# Substitutions in a minibinder against a Coxiellaceae BolA family regulator

Target, a BolA family transcriptional regulator from Coxiellaceae: MLSFQKNRVMQIRKRLTEVFHPEKLIVLDESSHHINHVNEKKGHFSISITAEVFKNKDLVDCHRMVYDALHDLIKTDIHALSIRVKAS

Starting minibinder, 92 residues: SRLEALTLIMSEEDAKEFAAEAEKVPADDKEGLLDVGFDFYRKHGAEMAEVRKGRSKEELEEIAAEAELPVDPDDPEFSLIVILQMALRLRQ

The two are predicted to dock like this:
Amino acid sequence: MLSFQKNRVMQIRKRLTEVFHPEKLIVLDESSHHINHVNEKKGHFSISITAEVFKNKDLVDCHRMVYDALHDLIKTDIHALSIRVKAS
Amino acid sequence: SRLEALTLIMSEEDAKEFAAEAEKVPADDKEGLLDVGFDFYRKHGAEMAEVRKGRSKEELEEIAAEAELPVDPDDPEFSLIVILQMALRLRQ
């Protein structure tokens, strides 16, 4: 169980690192915080990312960039996603 | 209901418009559903912020739970995070 969750977090971290080269990146598996849905709705993650590429971009553009980078993972491995974005 | 929950962060008219736009997208087209959410936030984001100001933290936690999100109602990105996930949930 933990190895599958660790692998998903590592996949997300690897992709975001490759695309954004962030100064700060926190990816947390939040699936255990959804007791009512844990067996039916897996793949709840939160992301906090700080990168220079987000400079001079509005909030919507930054969130879209993150979703685009994870598009294939969103299809199969991510059910719910909470994103916090900061410019360096 | 999900439509009722949406009225916690937008007008009833806007909630119906949002749901109608999501209905036009195939249920398995997650990119298309996210586009509906992004476009709606660009158009109505300021109004959603005003509606949100009128809600208690408990009320906002209700829509966060409906979206199945671990997001704090005090997060300045709250409405964007919620509407993107609600776009996906409306077709489930």
């Amino acid at each position: 169980m933990l190895s599958f969750q660790k692998n998903r977090v590592m996949q997300i971290r690897k992709r975001l690192t490759e695309v954004f080269h962030p100064e700060k990146l926190i990816v947390l598996d939040e699936s255990s915080h959804h007791i009512n849905h844990v067996n039916e709705k897996k793949g709840h993650f939160s992301i906090s990312i700080t990168a220079e590429v987000f400079k001079n971009k509005d909030l919507v553009d930054c969130h879209r960039m993150v979703y685009d980078a994870l598009h294939d993972l969103i299809k199969t491995d991510i059910h719910a996603l909470s994103i916090r974005v900061k410019a360096s | 209901s999900r439509l009722e929950a949406l009225t916690l962060i937008m007008s009833e008219e806007d909630a119906k418009e949002f749901a109608a736009e999501a209905e036009k997208v195939p249920a398995d087209d997650k990119e298309g559903l996210l586009d509906v959410g992004f476009d709606f936030y660009r158009k109505h984001g300021a109004e959603m912020a005003e509606v949100r100001k009128g809600r208690s933290k408990e009320e906002l936690e209700e829509i966060a739970a409906e979206a199945e999100l671990p997001v704090d109602p005090d997060d300045p990105e709250f409405s964007l995070i919620v509407i993107l996930q609600m776009a996906l949930r409306l077709r489930q």

All structures and outcomes here were model predictions, not experimental results.

The site had a helical side and a strand side. On the helical side, target L59, V60, H63 and Y67 offered a packing surface bordered by the charges of D58, D61 and R64. Binder helix 3 covered it with L34, F38 and Y41, while D35 and R42 formed salt bridges. Binder helix 5 added L80 and L84, then reached toward the strand side, where I81, Q85 and R89 met target S82, A80 and H79, respectively. The binder loop preceding helix 5 also touched this region, extending to target E30 and R84.

Each variant was made from the best design so far, called the reference, and compared with it. Residues belong to the binder unless marked as the target's.

## Helix 3 and the loop

L34Q with R42K was computed to be unfavorable against the starting design. Q34 still lay against target Y67, as the leucine had. R42 had bridged target D58 and D61 and rested on V60, whereas K42 kept only the D61 bridge. Elsewhere, D39 gained a salt bridge to target R64, and D75 stopped packing against target R84. Lysine's smaller charged group may span two carboxylates less well than arginine's, although the polar Q34 could also have contributed.

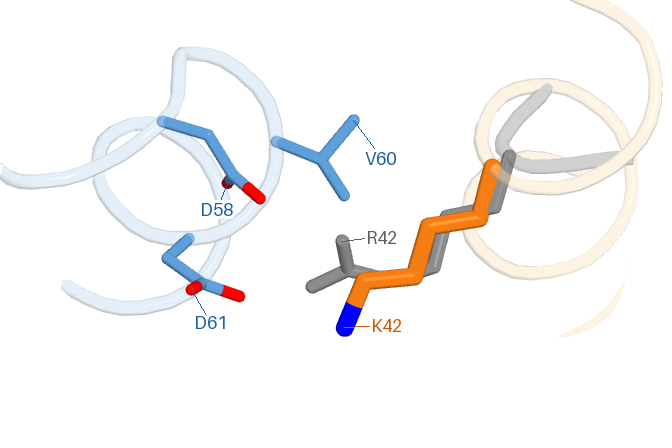
R42K beside target D58, V60 and D61, with the old side chain gray, the new one orange and target residues blue. The close-ups each come from a single predicted structure, whose polar contacts are dashed; some don't hold up in repeat predictions, and the text doesn't count them.

E31Q and L69V together were expected to hurt badly. E31 had only grazed target H71, and L69 had lain at the edge of contact with target H34, A80 and L81. The variant could not be placed reliably on the target, and those faint contacts did not explain so large an effect.

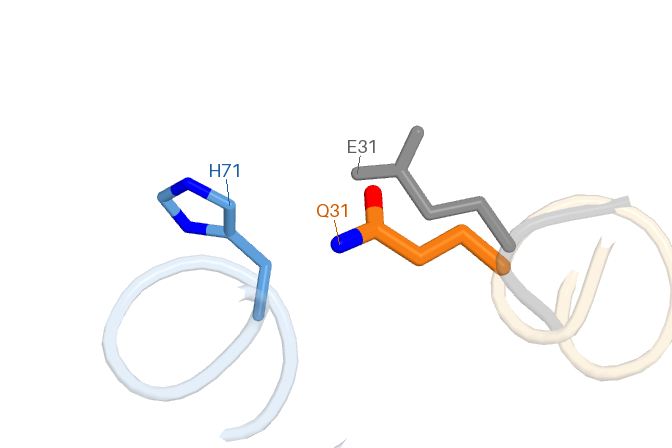
E31Q near target H71, with the variant laid onto the reference pose.

The pair L69H and R89H came out as unfavorable. R89 had leaned on target H79 and hydrogen-bonded to its backbone and side chain. The binder now took a different pose, in which H89 had no stable partner and H69 merely brushed target D61. Histidine may have lacked the reach of arginine, but its effect could not be separated from the loop substitution.

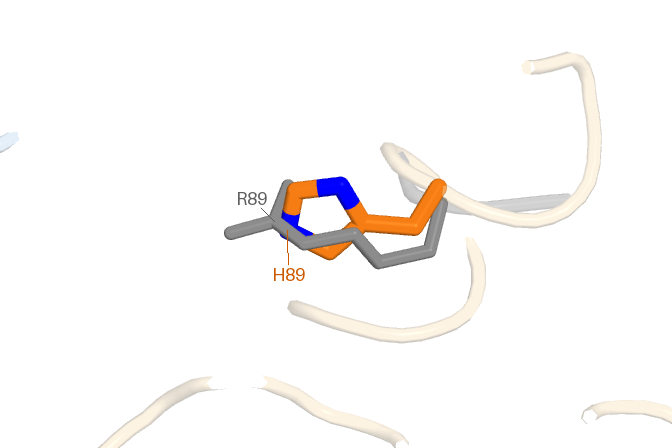
R89H, with the old binder laid onto the new pose and no target residue near enough to draw.

Combining D35H with D39N was computed to be strongly unfavorable. D35 had formed a salt bridge with target R64, and D39 had been just within reach of the same arginine. No dependable pose emerged. Removing both carboxylates plausibly left that positive charge without a counterpart on helix 3.

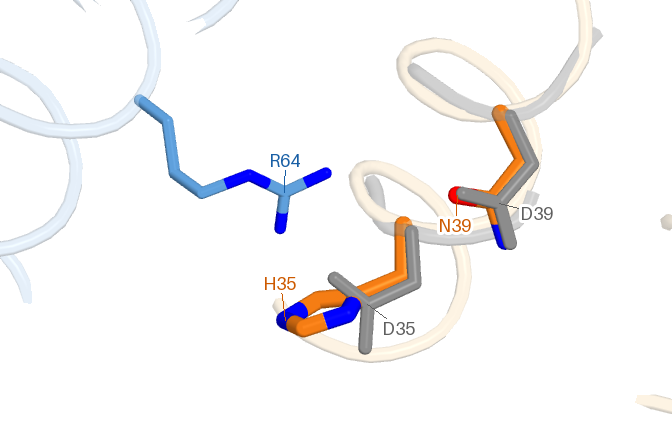
D35H and D39N with target R64.

## The packing surface and its polar rim

F38Y with L84V was expected to hurt. Y38 retained the phenylalanine's contacts with target V60, H63, R64 and Y67, and V84 still touched target Y67. L69 gained packing against target S82, and Q85 a hydrogen bond to the backbone of target H79, but E31 came close to the like-charged target D68. That repulsion, or the cost of burying a tyrosine hydroxyl, may have outweighed the gains.

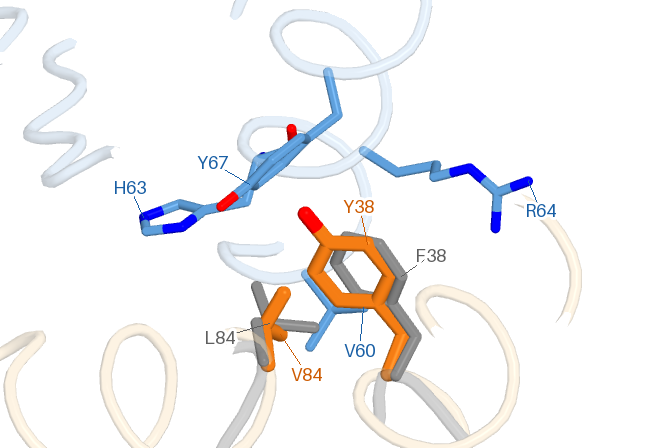
F38Y and L84V with target V60, H63, R64 and Y67.

For P70V with L80R, the computed effect was very unfavorable. P70 had rested against target E30, and L80 had nestled among target L59, V60 and H63. The variant's placement was too uncertain to assign new contacts. A charged arginine in that largely nonpolar patch was a likely cause, though losing proline could also have loosened the loop.

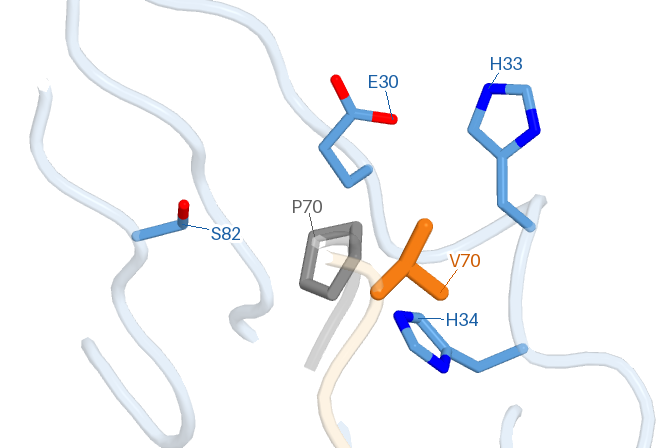
P70V near target E30, H33, H34 and S82, with the variant laid onto the reference pose.

R42M and E77Q were jointly computed to be unfavorable. Methionine could not replace the arginine's bridges to target D58 and D61, and the contacts of E77 with target L59 and H63 also disappeared. In a different pose, M42 lay against target I74 and Q77 hydrogen-bonded to target R64. The original charges may have helped set the binder's position along the target helix.

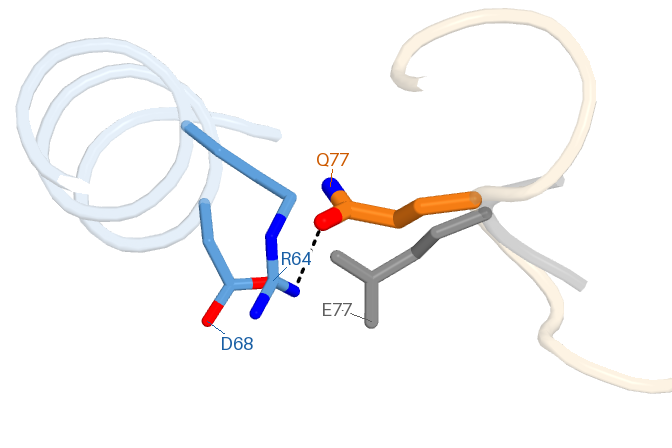
E77Q with target R64 and D68, with the old binder laid onto the new pose.

The variant carrying E68H and L80M was expected to hurt. E68 had hydrogen-bonded to target H79, while H68 used its backbone to bond to target H44. M80 covered the same patch as the leucine, and Y41 gained contact with target L59. The exchanged hydrogen bond or methionine's greater flexibility might have accounted for the decline.

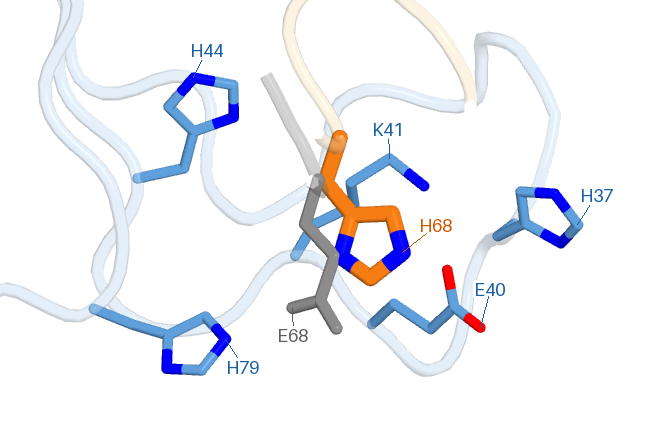
E68H among target H37, E40, K41, H44 and H79.

An unfavorable result was computed for D35N with P70E. The binder adopted another pose, with N35 against target S82 and hydrogen-bonded to the backbone of target I83, in place of the aspartate's bridge to target R64. E70 found no lasting contact. Neutralizing position 35 and putting an acid near target E30 could each have disfavored the original arrangement.

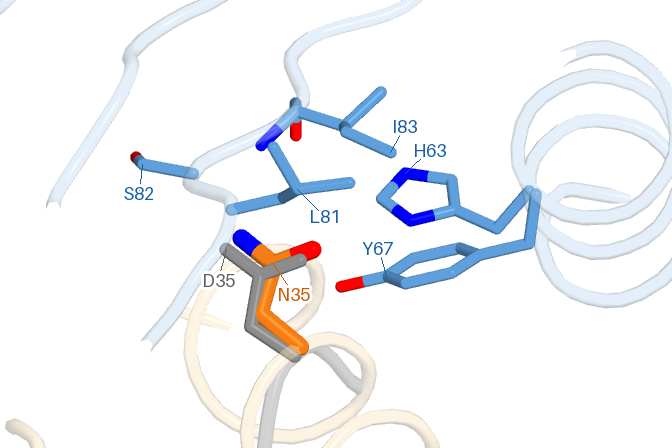
D35N with target H63, Y67, L81, S82 and I83, with the old binder laid onto the new pose.

L80F with Q85M was expected to hurt greatly. L80 had fitted against target L59, V60 and H63, while Q85 had hydrogen-bonded to target Y67 and touched target A80. The variant had no well-defined placement. Phenylalanine may have been too bulky for the patch, and methionine lacked the amide that had made the hydrogen bond.

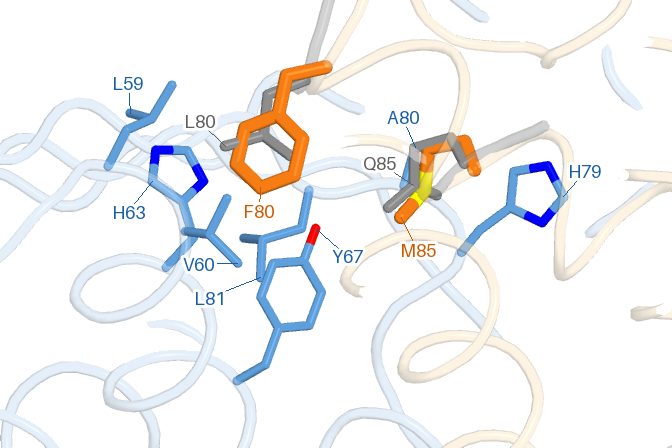
Q85M and L80F with target L59, V60, H63, Y67, H79, A80 and L81.

## Nonpolar positions in the helices and loop

F38L with P70L was computed to be roughly neutral. L38 kept target V60 and R64 but gave up H63 and Y67. L70 retained the proline's contact with target E30 and added H33, and D39 formed a salt bridge with target R64. Gains and losses may have cancelled, or both positions may simply have tolerated leucine.

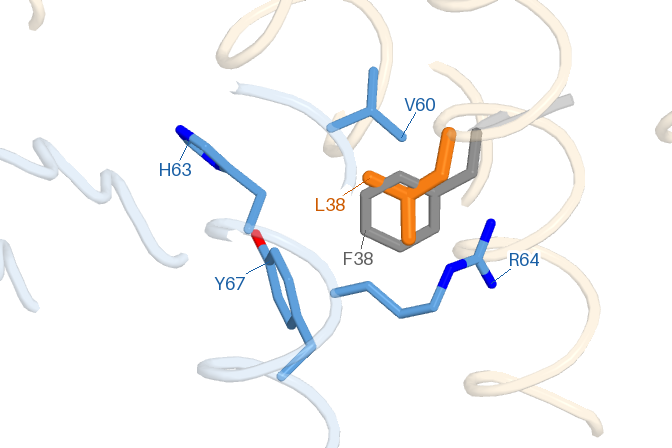
F38L facing target V60, H63, R64 and Y67.

Little change was expected from L34M with P70M. Like the leucine, M34 lay on target Y67, while position 70 traded target E30 for H33. R89 lost its hydrogen bond to the side chain of target H79. Both substituted positions seemed to accept another nonpolar residue, and the starting design remained the reference.

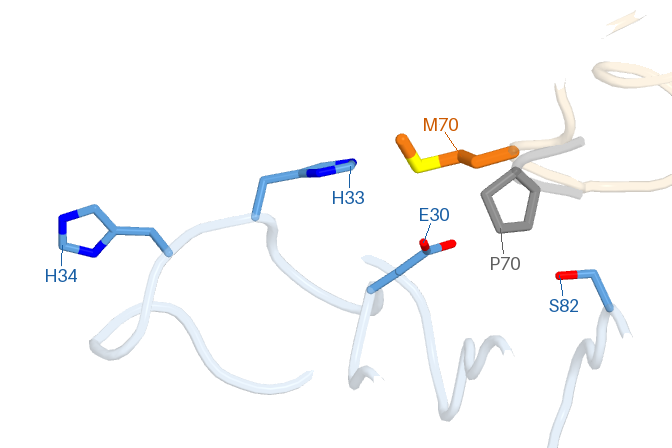
P70M near target E30, H33, H34 and S82.

V82T with L84P was computed to be strongly favorable, and this variant became the reference. Position 82 had no consistent target contact before or after, and P84 lost the leucine's packing against target Y67. The gains lay elsewhere: D39 bridged to target R64, E68 hydrogen-bonded to target H44, and L69 settled against target L81, although R89 lost its bond to the side chain of target H79. Proline restricts the backbone and lacks the amide hydrogen used in helical bonding, so it may have reshaped helix 5 and let neighboring segments seat better. Neither substitution was tested alone.

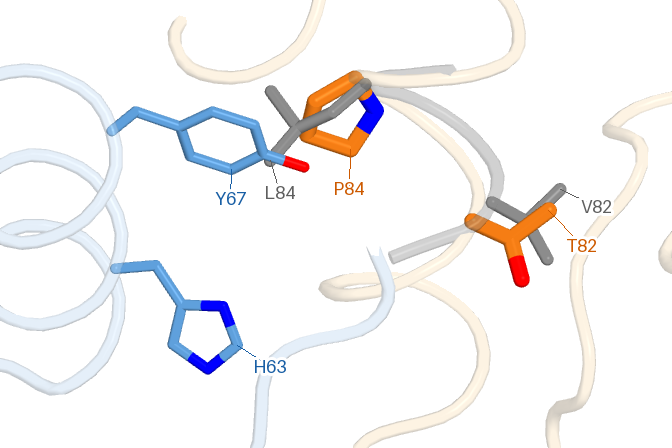
L84P and V82T with target H63 and Y67.

## The strand side and helix 3

On the reference now carrying T82 and P84, D75Q with Q85F was expected to hurt severely. D75 had formed a salt bridge with target R84, which Q75 only skimmed. F85 packed against target Y67, A80 and L81, but could not reproduce the glutamine's hydrogen bonds to target Y67 and the L81 backbone. The loop also lost contacts with target H44, L81 and S82, although R89 regained its bond to target H79. Nonpolar packing apparently did not compensate for the lost polar links.

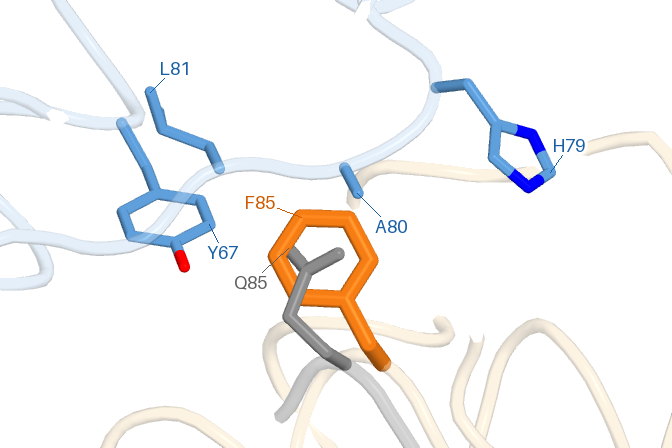
Q85F with target Y67, H79, A80 and L81.

E31Q paired with Q85A was computed to be highly unfavorable. Q31 hydrogen-bonded to target D68, but A85 kept none of the glutamine's contacts. As the pose shifted, P70 met target H44 and A80, E68 lost its bonds to target H44 and H79, and K30 lost one to the backbone of target I74. Every variant replacing Q85 had fared much worse, suggesting a need for its amide, though each carried a second substitution.

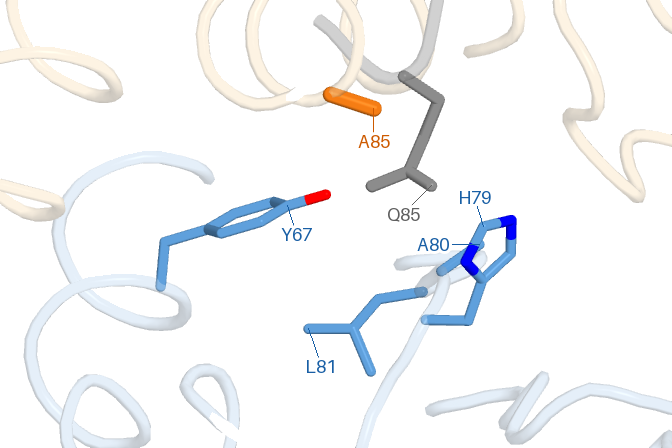
Q85A with target Y67, H79, A80 and L81.

D39V and L69M were expected to hurt substantially. Valine removed the salt bridge to target R64 and made no regular contact instead. L69 had lain across target A80, L81 and S82, of which M69 kept only L81. K30 also came away from target I74, and E68 lost its bond to target H44. With both sides of the site affected, either substitution could have been responsible.

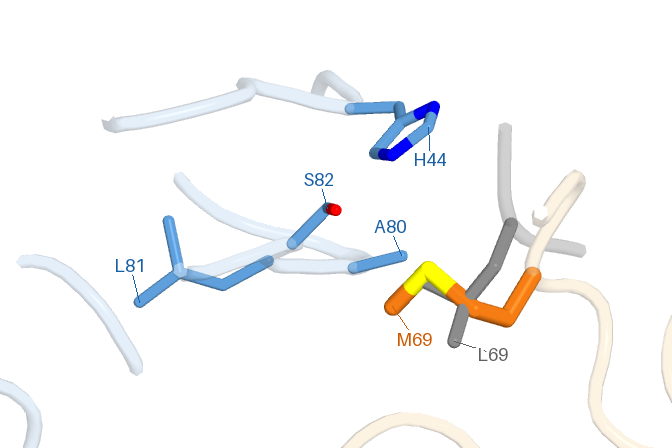
L69M beside target H44, A80, L81 and S82.

A large unfavorable effect was computed for R42Y with E68M. The pose shifted, leaving Y42 against target Y67, whereas the arginine had bridged target D58 and D61. M68 offered nothing in place of the glutamate's hydrogen bonds to target H44 and H79. K30 lost hold of target I74, and L69 of target S82. The two charged residues had probably helped align opposite sides of the interface.

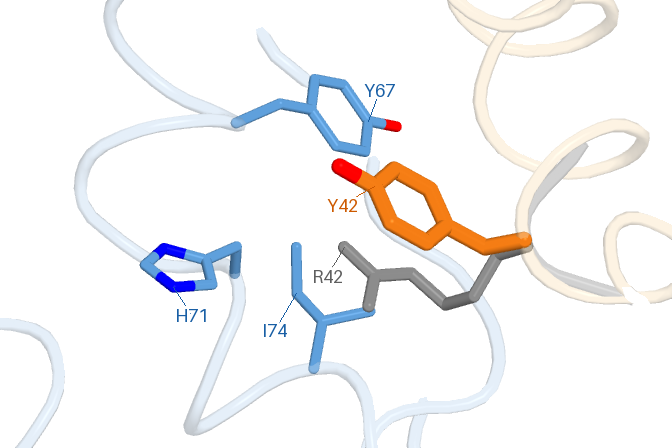
R42Y with target Y67, H71 and I74, with the old binder laid onto the new pose.

E31Q with F38L was expected to help, and both substitutions were kept. Where E31 had scarcely reached target H71, Q31 packed against it and hydrogen-bonded to target D68 and the Y67 backbone. L38 gave up target H63 but retained V60, R64 and Y67. L34 gained contact with target I74 and P84 with target Y67, while K30 lost its bond to the target I74 backbone. A neutral amide plausibly suited the acidic target D68 better than a carboxylate did. Yet E31Q had also appeared in two very unfavorable variants and F38L in a neutral one, so any benefit seemed to depend on the accompanying residues.

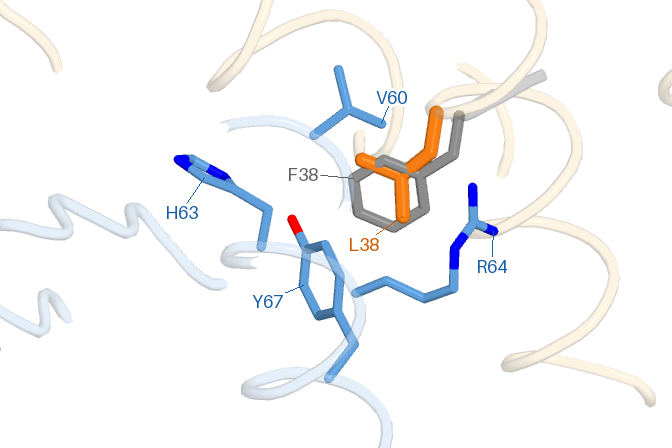
F38L with target V60, H63, R64 and Y67.

## The whole interface

The best design carried E31Q, F38L, V82T and L84P. It was computed to be far more favorable than the start, and its interface was predicted with confidence.

Final sequence: SRLEALTLIMSEEDAKEFAAEAEKVPADDKQGLLDVGLDFYRKHGAEMAEVRKGRSKEELEEIAAEAELPVDPDDPEFSLITIPQMALRLRQ

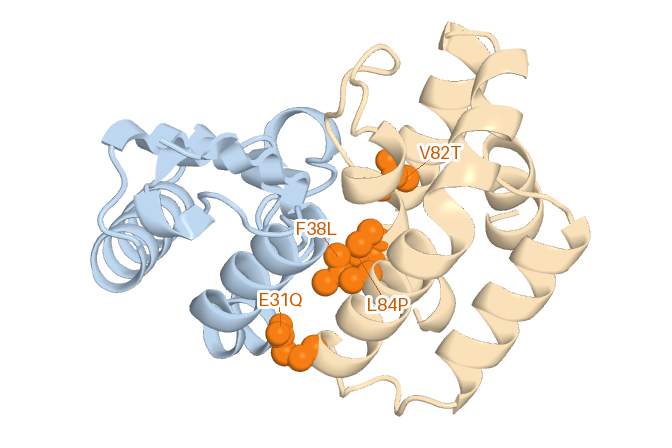
The final complex, with the target pale blue, the binder pale orange and the side chains that differ from the start as orange spheres.

On the helical side, the predictions favored moderately sized nonpolar side chains at binder positions 34, 38 and 80, covering target L59, V60, H63, Y67 and I74. Around them they favored complementary polar groups: aspartates at 35 and 39 for target R64, arginine at 42 for target D58 and D61, and, alongside L38, glutamine at 31 for target D68.

On the strand side, they favored glutamine at 85 to link target Y67 with the L81 backbone, and leucine at 69 against target L81 and S82. Acids at 68 and 75 served target H44, H79 and R84, and arginine at 89 reached target H79. Position 70 appeared to tolerate leucine or methionine in place of proline. The largest gain came with T82 and P84 together, apparently through the seating of other residues.

The predictions disfavored variants that neutralized the salt bridges, replaced Q85 or L69, or put charge or aromatic bulk at position 80. Because substitutions always came in pairs, each preference at a single position remained an inference.